The target is phosphopantetheine adenylyltransferase, an enzyme of coenzyme A biosynthesis. The site considered here combines a stretch of beta structure with neighboring helices and loops.

Target sequence: MTIALFPGSFDPITNGHVETAKKAAQMFDKVFVVAMTNTSKKYLFTAEERTAFAKDALKNISNIEVLEKPEELTVKLAHELKANVIVRGVRNSADFLYEQEIAGINKRLAPDINTVLLFSSPDNSFVASSMIKELARFDEDVSQFLPIKAAKALRKKLRHE

The starting design, a 63-residue minibinder: MLFSSKLVIVVKEDEKSLEIGIKAAQNYARKNKEPGYVLVPEGEDVTEYYIDEDGNVYEEEEQ

Co-folded model of the target and the binder:
């Protein structure tokens, strides 16, 4: 039984994140999608909101479980969940270089845990959550990049109402 | 190329990571009837494995 961990901020979850989670669910027996919260980082959405968006977006995939957790070393979280694979999505060459370096560090910290990097399809490869947030601040319709609940919540949040 | 619609998985160069990556690609390919690639960076080189839609594994023969 291979259990994979897909950690991230998911602030909010994007269609790129959903693509990565769906691919992982077809590769491994179980996937934990974990919304991580770092107390030193500001988020647009609360941990509960980020987790709820992810749960709704992934609700039809039976071997995915969505959790929220305070930030810790990824390999430590993997051990707690009995996951032996870390999954990360990469959108471009910059993401690849960064994630490859982190994977090397994680392997040194926990040799029993392996990292799999999954590249985004062309439709999702160039849109970061930060870019989506900026577009929404300028009243652009960003629903094409986000699951429906996340898109609605983002529009409402940035209207200052 | 690396951003095509095909499955692309990248794993570290150790035996266990390669085994996990190949098995993951095989599972995906069989379920979706789609080919995929597993890339193993090794310093400045990259070893490429092609997985066909039935899960057969081929190492890239460049020359």
């Amino acid at each position: 039984m291979t259990i994979a961990l897909f950690p991230g901020s998911f602030d909010p979850i994007t269609n790129g994140h959903v693509e990565t989670a769906k691919k992982a669910a077809q590769m491994f027996d179980k996937v934990f999608v974990v919304a991580m919260t770092n107390t030193s980082k500001k988020y647009l959405f609360t941990a509960e909101e980020r987790t709820a968006f992810a749960k709704d977006a992934l609700k039809n995939i039976s071997n995915i479980e969505v959790l929220e957790k305070p930030e810790e070393l990824t390999v430590k979280l993997a051990h707690e969940l009995k996951a032996n694979v870390i999954v990360r999505g990469v959108r471009n060459s910059a993401d690849f270089l960064y994630e490859q370096e982190i994977a090397g560090i994680n392997k040194r910290l926990a040799p029993d845990i392996n990292t799999v990097l999954l590249f985004s399809s062309p439709d999702n490869s160039f849109v970061a959550s930060s870019m989506i947030k900026e577009l929404a601040r300028f009243d652009e319709d960003v629903s094409q990049f986000l699951p429906i609940k996340a898109a609605k919540a983002l529009r409402k949040k940035l209207r200052h109402e | 190329m690396l951003f095509s619609s095909k499955l692309v998985i990248v794993v570290k160069e150790d035996e266990k990571s390669l085994e996990i990556g190949i098995k993951a690609a095989q599972n995906y390919a069989r379920k979706n009837k789609e080919p995929g690639y597993v890339l193993v960076p090794e310093g400045e080189d990259v070893t490429e494995y092609y997985i066909d839609e039935d899960g057969n594994v081929y190492e890239e023969e460049e020359q």

On the target, the site takes in strand residues V85 and N114 to F119, helical residues around M27 and from F96 to K107, and loop residues F28 and I113. All structures and binding changes here are computed, with nothing measured at the bench. Each round makes replacements in the current lead, the best binder so far. At first that is the starting design, which cannot be placed on the target with confidence.

In round 1, E13→P seems to diminish predicted affinity. Proline restricts the backbone of this binder loop, but neither version has a reliable pose, so contacts offer no explanation. The starting design stays.

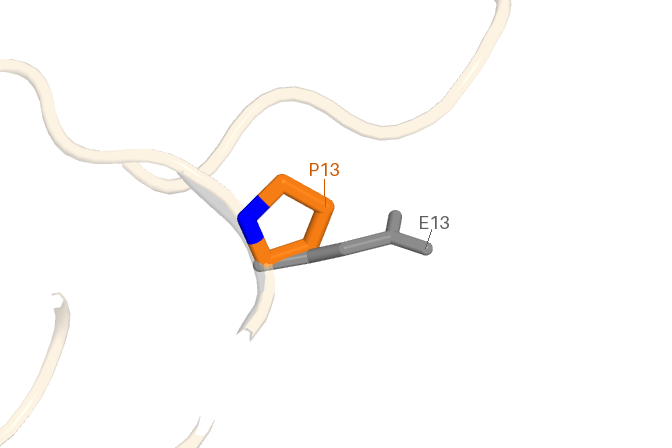
E13→P, with no target residue near enough to draw; close-ups show old side chains in gray, new ones in orange and target residues in blue. Throughout, dashed lines are the polar contacts of just the one model drawn; the text goes by what most predictions agree on, which may be fewer bonds.

Once round 2's I9→L, K12→V, I20→E and P41→F are considered, binding is expected to decrease relative to the current lead. These replacements span the binder's first two strands, a loop and its first helix. Its placement remains uncertain, no single change can be blamed, and all are dropped.

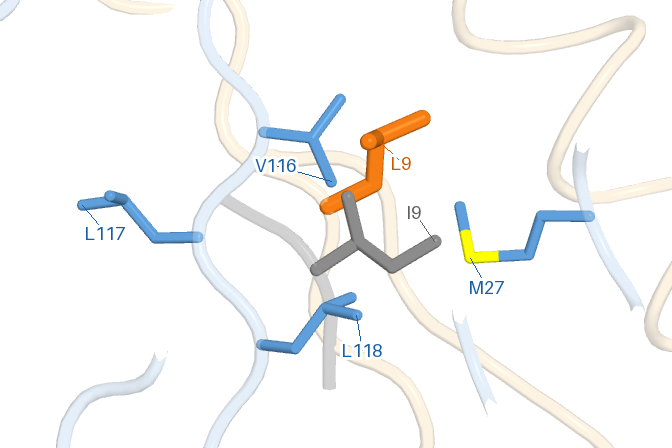
I9→L with target M27, V116, L117 and L118.

Round 3's Y28→V variant shows reduced predicted binding and is set aside. Valine is smaller than tyrosine and less comfortable in a helix such as this one, but without a dependable pose either explanation is conjecture.

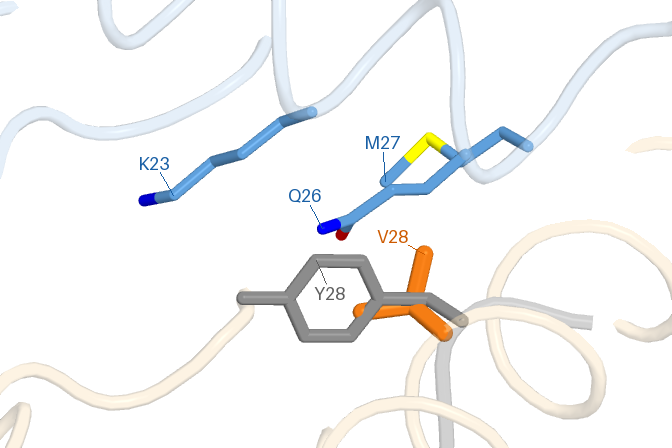
Y28→V with target K23, Q26 and M27.

When it comes to E59→K in round 4, modeled binding gets better. The binder now takes up a definable position, yet the new lysine, in its fourth strand, makes no lasting contact with the target. The charge reversal may act indirectly. This variant becomes the current lead.

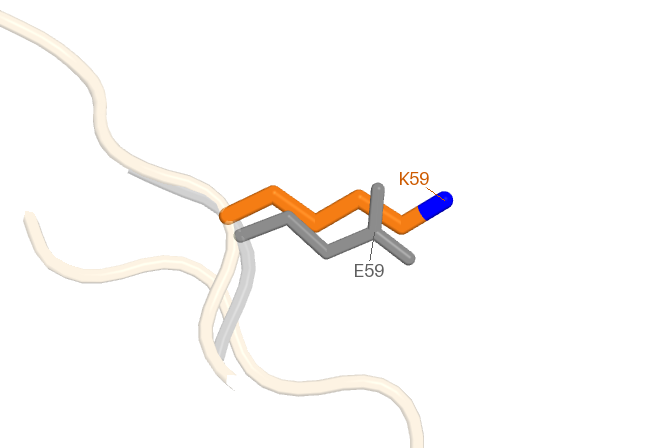
E59→K, with no target residue close enough to show.

When K12→Q is modeled in round 5, the complex is greatly stabilized. The lysine in this binder loop only grazed target G104. Glutamine hydrogen-bonds to the backbone of target A103 and T115 and rests against A103 and K107. Its neutral amide can both donate and accept hydrogen bonds, which probably suits this exposed backbone, and it avoids placing a positive charge beside target K107. Binder V10 loses its packing against target L117, but the trade is favorable and Q12 is carried forward.

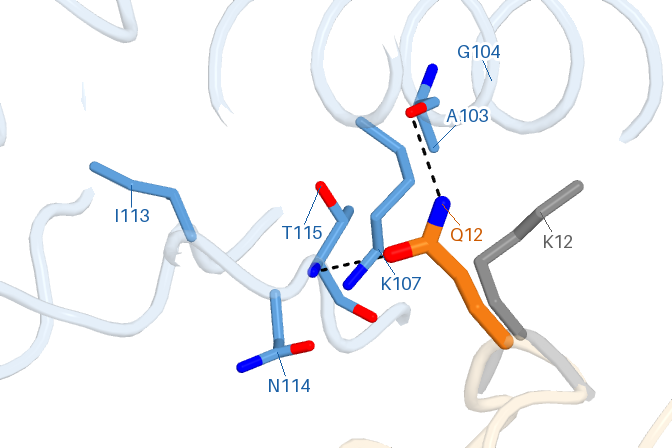
K12→Q with target A103, G104, K107 and T115.

In round 6, F3→W, V11→T, D14→E and I20→H seem to diminish predicted affinity sharply. In the current lead, binder I20 lies against target V85 and N114, and binder D14 forms a salt bridge with target K107, while F3 and V11 make only glancing contact. The variant has no reliable pose and is discarded. A polar histidine may fit poorly against V85, though its effect is not isolated.

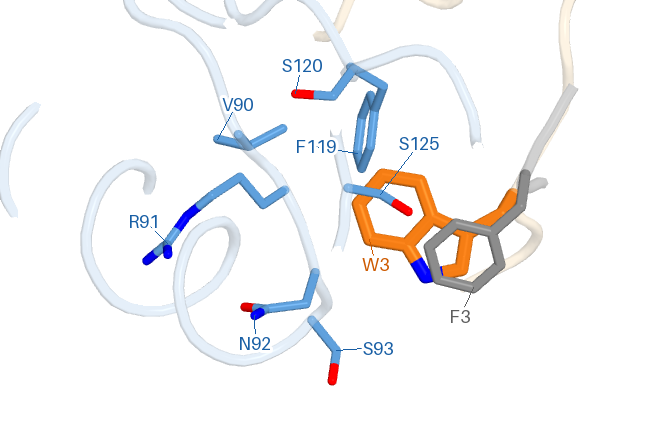
F3→W with target V90 to S93, F119, S120 and S125.

With L7→I, I20→K, P41→F and E62→L in round 7, binding is expected to fall far below that of the current lead. Binder L7 had packed against target M27, P41 had brushed target F96 and Q100, and E62 had no stable contact. Now the whole placement is uncertain. Binder I20 has again become polar, which hints at a need for hydrophobic packing there without proving it. Nothing is kept.

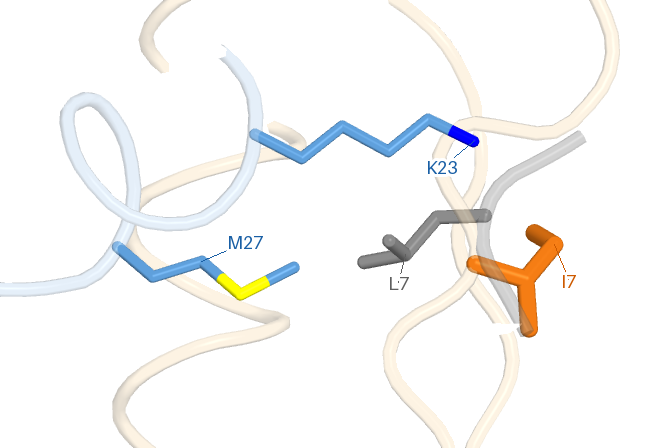
L7→I with target K23 and M27, the variant overlaid on the earlier design's pose.

Round 8's variant, with M1→A, I9→D, D14→E and S17→G, shows greatly reduced predicted binding. It no longer docks convincingly and is dropped. Binder I9 had nestled against target M27, V116 and L118, a hydrophobic patch where burying aspartate should be costly. Glycine also removes the side chain of binder S17, a hydrogen-bond partner of target N114, and alanine shortens binder M1, which lay against target F119. Several losses may add up.

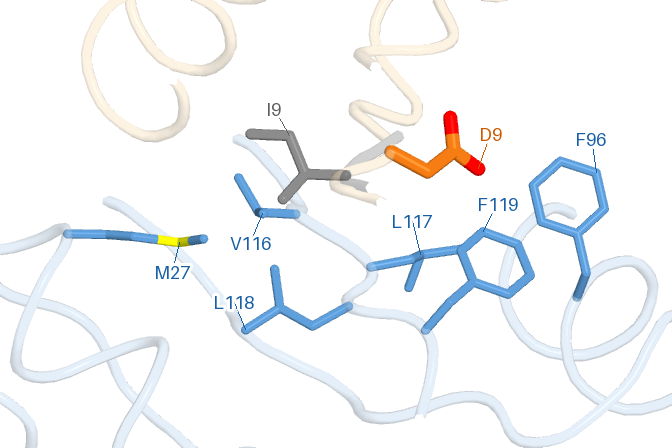
I9→D with target M27, F96 and V116 to F119.

As for E42→K in round 9, modeled binding stays about where it was. Neither side chain at this position in the binder's second strand engages the target steadily, which is consistent with so little change. The current lead keeps E42.

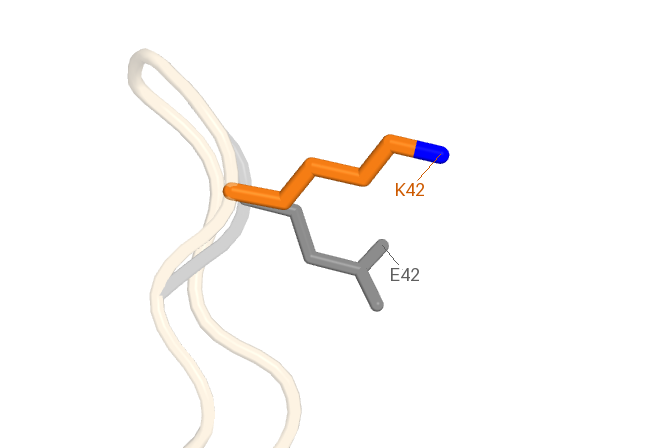
E42→K, with no target residue within drawing range.

When M1→Y, F3→V, K31→N and N32→S are modeled in round 10, the complex's stability is largely unaffected. Binder position 1 lets go of target F119, but binder L2 takes over, and V3 packs against target P122 and S125, which F3 only skimmed. At target Q26, binder N31 preserves the packing and hydrogen bond of K31, S32 loses the hydrogen bond of N32, and Y28 gains one between backbones. Gains and losses plausibly cancel, and the current lead stands.

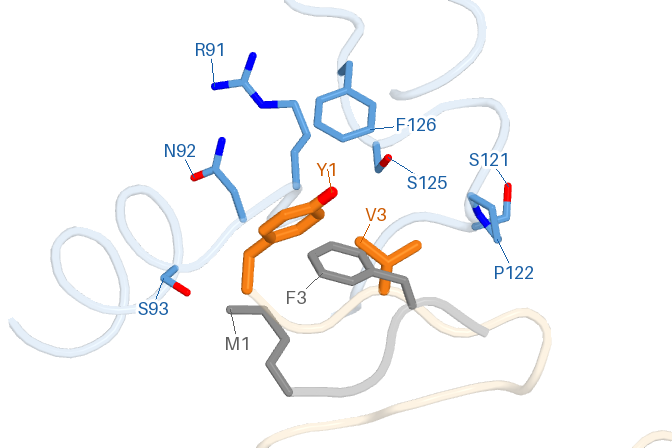
F3→V and M1→Y with target R91 to S93, S121, P122, S125 and F126.

In round 11, E13→P seems to leave predicted affinity intact. Neither residue holds a target contact, and although binder V10 regains its packing against target L117, the replacement is not adopted. The same change was unfavorable in round 1, so a replacement's effect can depend on the design that receives it.

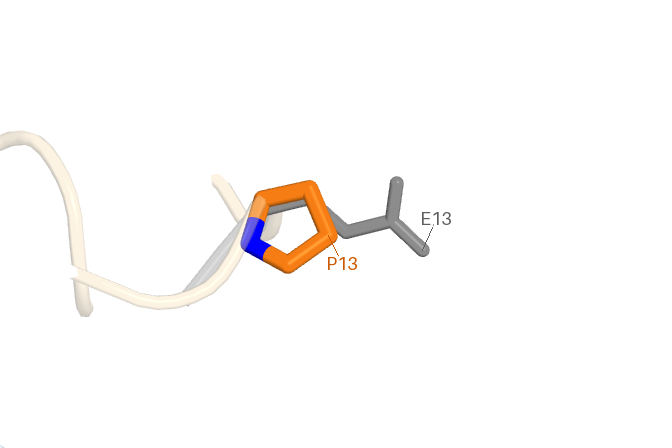
E13→P, with no target residue near enough to appear.

Once round 12's S4→D, Q12→V, S17→T and V46→R are considered, binding is expected to decrease steeply. Binder V12 merely grazes target Q100 and A103, and the glutamine's hydrogen bonds are gone. Elsewhere on the binder, T17 keeps the hydrogen bond to target N114 and adds packing, P41 settles against target F96, and contacts at positions 4 and 46 are unchanged. Position 12 is thus the likeliest cause, and the set is rejected.

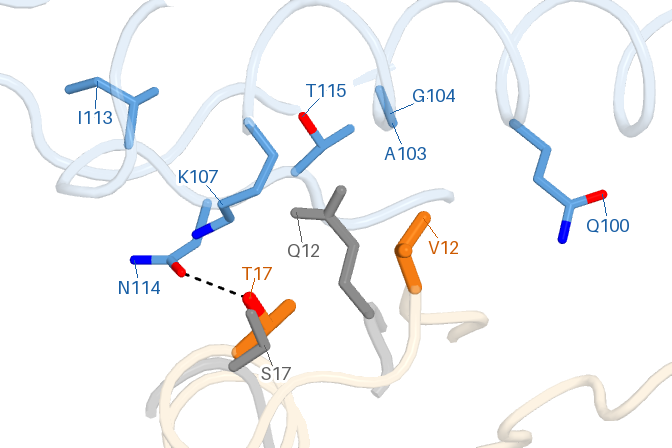
Q12→V and S17→T with target Q100, A103, K107, N114 and T115.

Round 13's F3→W variant shows essentially unchanged predicted binding and is not retained. Phenylalanine brushed target P122 and S125, and tryptophan touches S120 and P122 just as lightly. This suggests that the larger ring alone did not cause the decline in round 6.

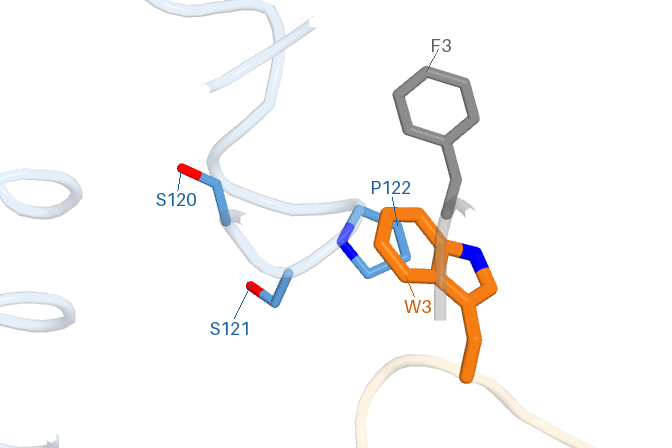
F3→W with target S120, S121 and P122, the old binder overlaid on the new pose.

When it comes to I9→V, Q12→N, I20→L and Y28→F in round 14, modeled binding gets much worse. Asparagine keeps the amide but is one carbon shorter, apparently too short to hydrogen-bond with the backbone of target A103 and T115. Binder V9 holds target V116 but loses M27 and L118, and binder N27 also stops packing on target M27. Binder L20 and F28 retain their partners, while V10 and P41 gain packing on target L117 and Q100, respectively. The shortened residues 9 and 12 are the main suspects, and the current lead stays.

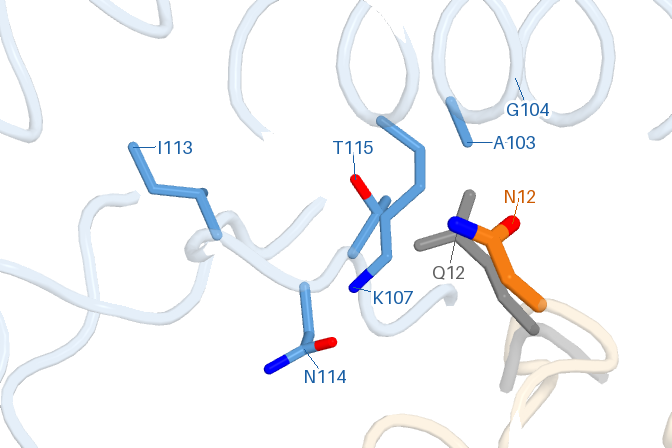
Q12→N with target A103, G104, K107 and T115.

When Q12→S, D14→F, A24→R and N27→M are modeled in round 15, the complex is strongly destabilized. No trustworthy pose remains, and the variant is dropped. Serine has less reach than glutamine, phenylalanine cannot form the salt bridge to target K107, and arginine may crowd target M27 and F28, where alanine fitted. Binder N27 had also hydrogen-bonded to the backbone of target M27. Any of these could contribute.

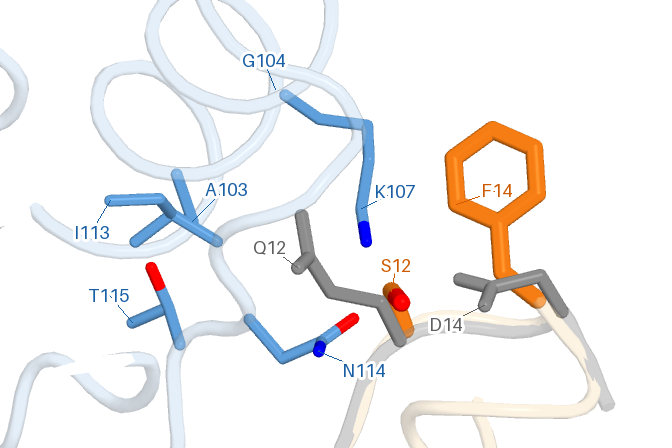
Q12→S and D14→F with target A103, K107, N114 and T115, the variant overlaid on the earlier design's pose.

In round 16, V8→M, Q12→M, K16→R and A24→V seem to diminish predicted affinity severely. Binder V8 had paired backbone to backbone with target F119, whereas K16 only skimmed target N114. The variant cannot be placed reliably and is not kept. Methionine offers length at position 12 without an amide, and valine adds bulk at position 24, but these possible causes cannot be separated.

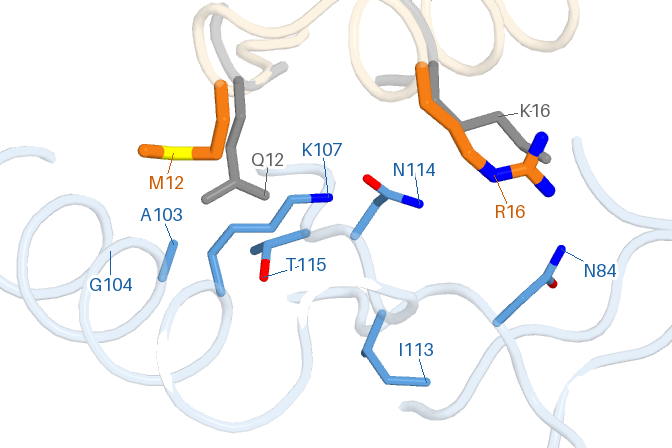
Q12→M and K16→R with target N84, A103, K107, N114 and T115.

With V11→F in round 17, binding is expected to drop far below that of the current lead. Valine in this binder loop lightly touched target T115 and V116. Phenylalanine packs against target F96, Q100, A103 and L117, but binder I9 loses target V116. The ring may pry the adjoining strand from its seat, a reminder that added contacts need not improve a fit. V11 stays.

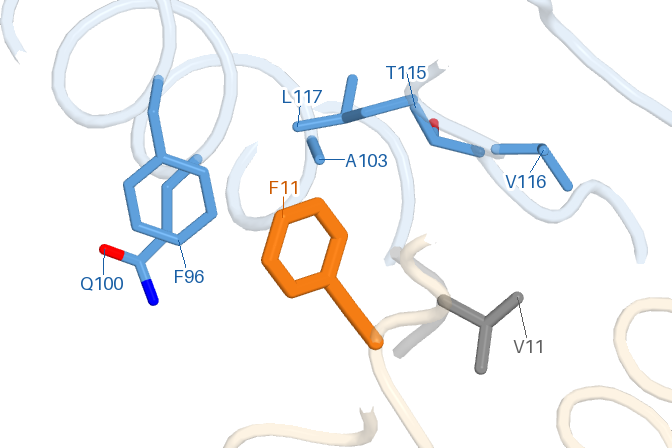
V11→F with target F96, Q100, A103 and T115 to L117.

Round 18's variant, with K6→G, E42→K, D45→K and E60→R, shows improved predicted binding and becomes the current lead. None of the old residues contacted the target steadily, and of the new ones only G6 grazes target K23, so contacts explain little. A more flexible loop or a more positive binder might help, although E42→K alone made no clear difference.

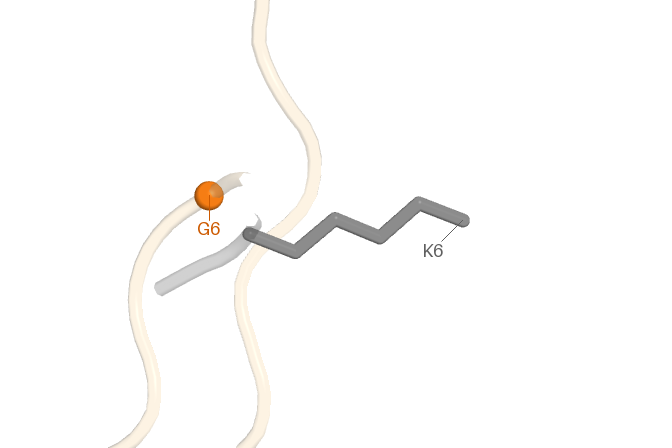
K6→G, with no target residue close enough to draw.

The best design overall is this round 18 variant, which carries K6→G, K12→Q, E42→K, D45→K, E59→K and E60→R. It has a confidently modeled interface and is predicted to bind far better than the start.

Final sequence: MLFSSGLVIVVQEDEKSLEIGIKAAQNYARKNKEPGYVLVPKGEKVTEYYIDEDGNVYKREEQ

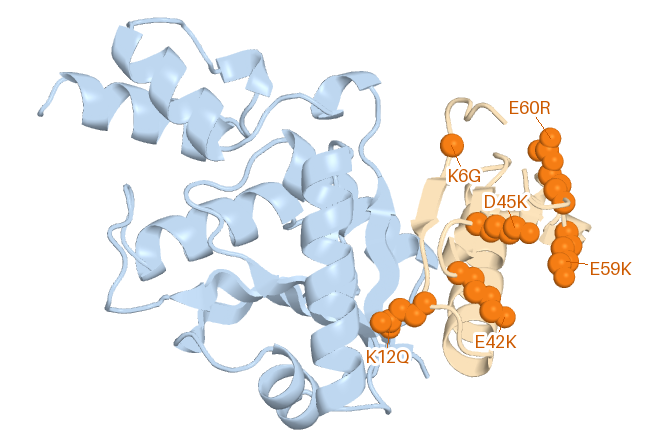
The final complex, with the target pale blue, the binder pale orange and side chains that differ from the start as orange spheres.

Against this target, the predictions favor a binder strand that pairs with the target's own, V8 with target F119 and V10 with target L117. Hydrophobic side chains support that pairing, with binder L7 on target K23 and M27, I9 on target M27, V116 and L118, and V10 on target F96 and F119. In the following loop they favor glutamine at position 12, the clearest single gain, reaching the backbone of target A103 and T115 while binder D14 pairs with target K107.

Along the binder helix, the favored design places hydrophobic I20 on target V85, small A24 against target M27 and F28, and aromatic Y28 across target K23, Q26 and M27. Polar S17, N27 and N32 hydrogen-bond to target N114, M27 and Q26, respectively. Added positive charge away from the interface sometimes accompanies improvement, for unclear reasons. The predictions disfavor a bulky ring at binder position 11 and, on the less certain evidence of combined replacements, a shorter or amide-free residue at 12, a smaller or charged one at 9, polarity at 20 and bulk at 24.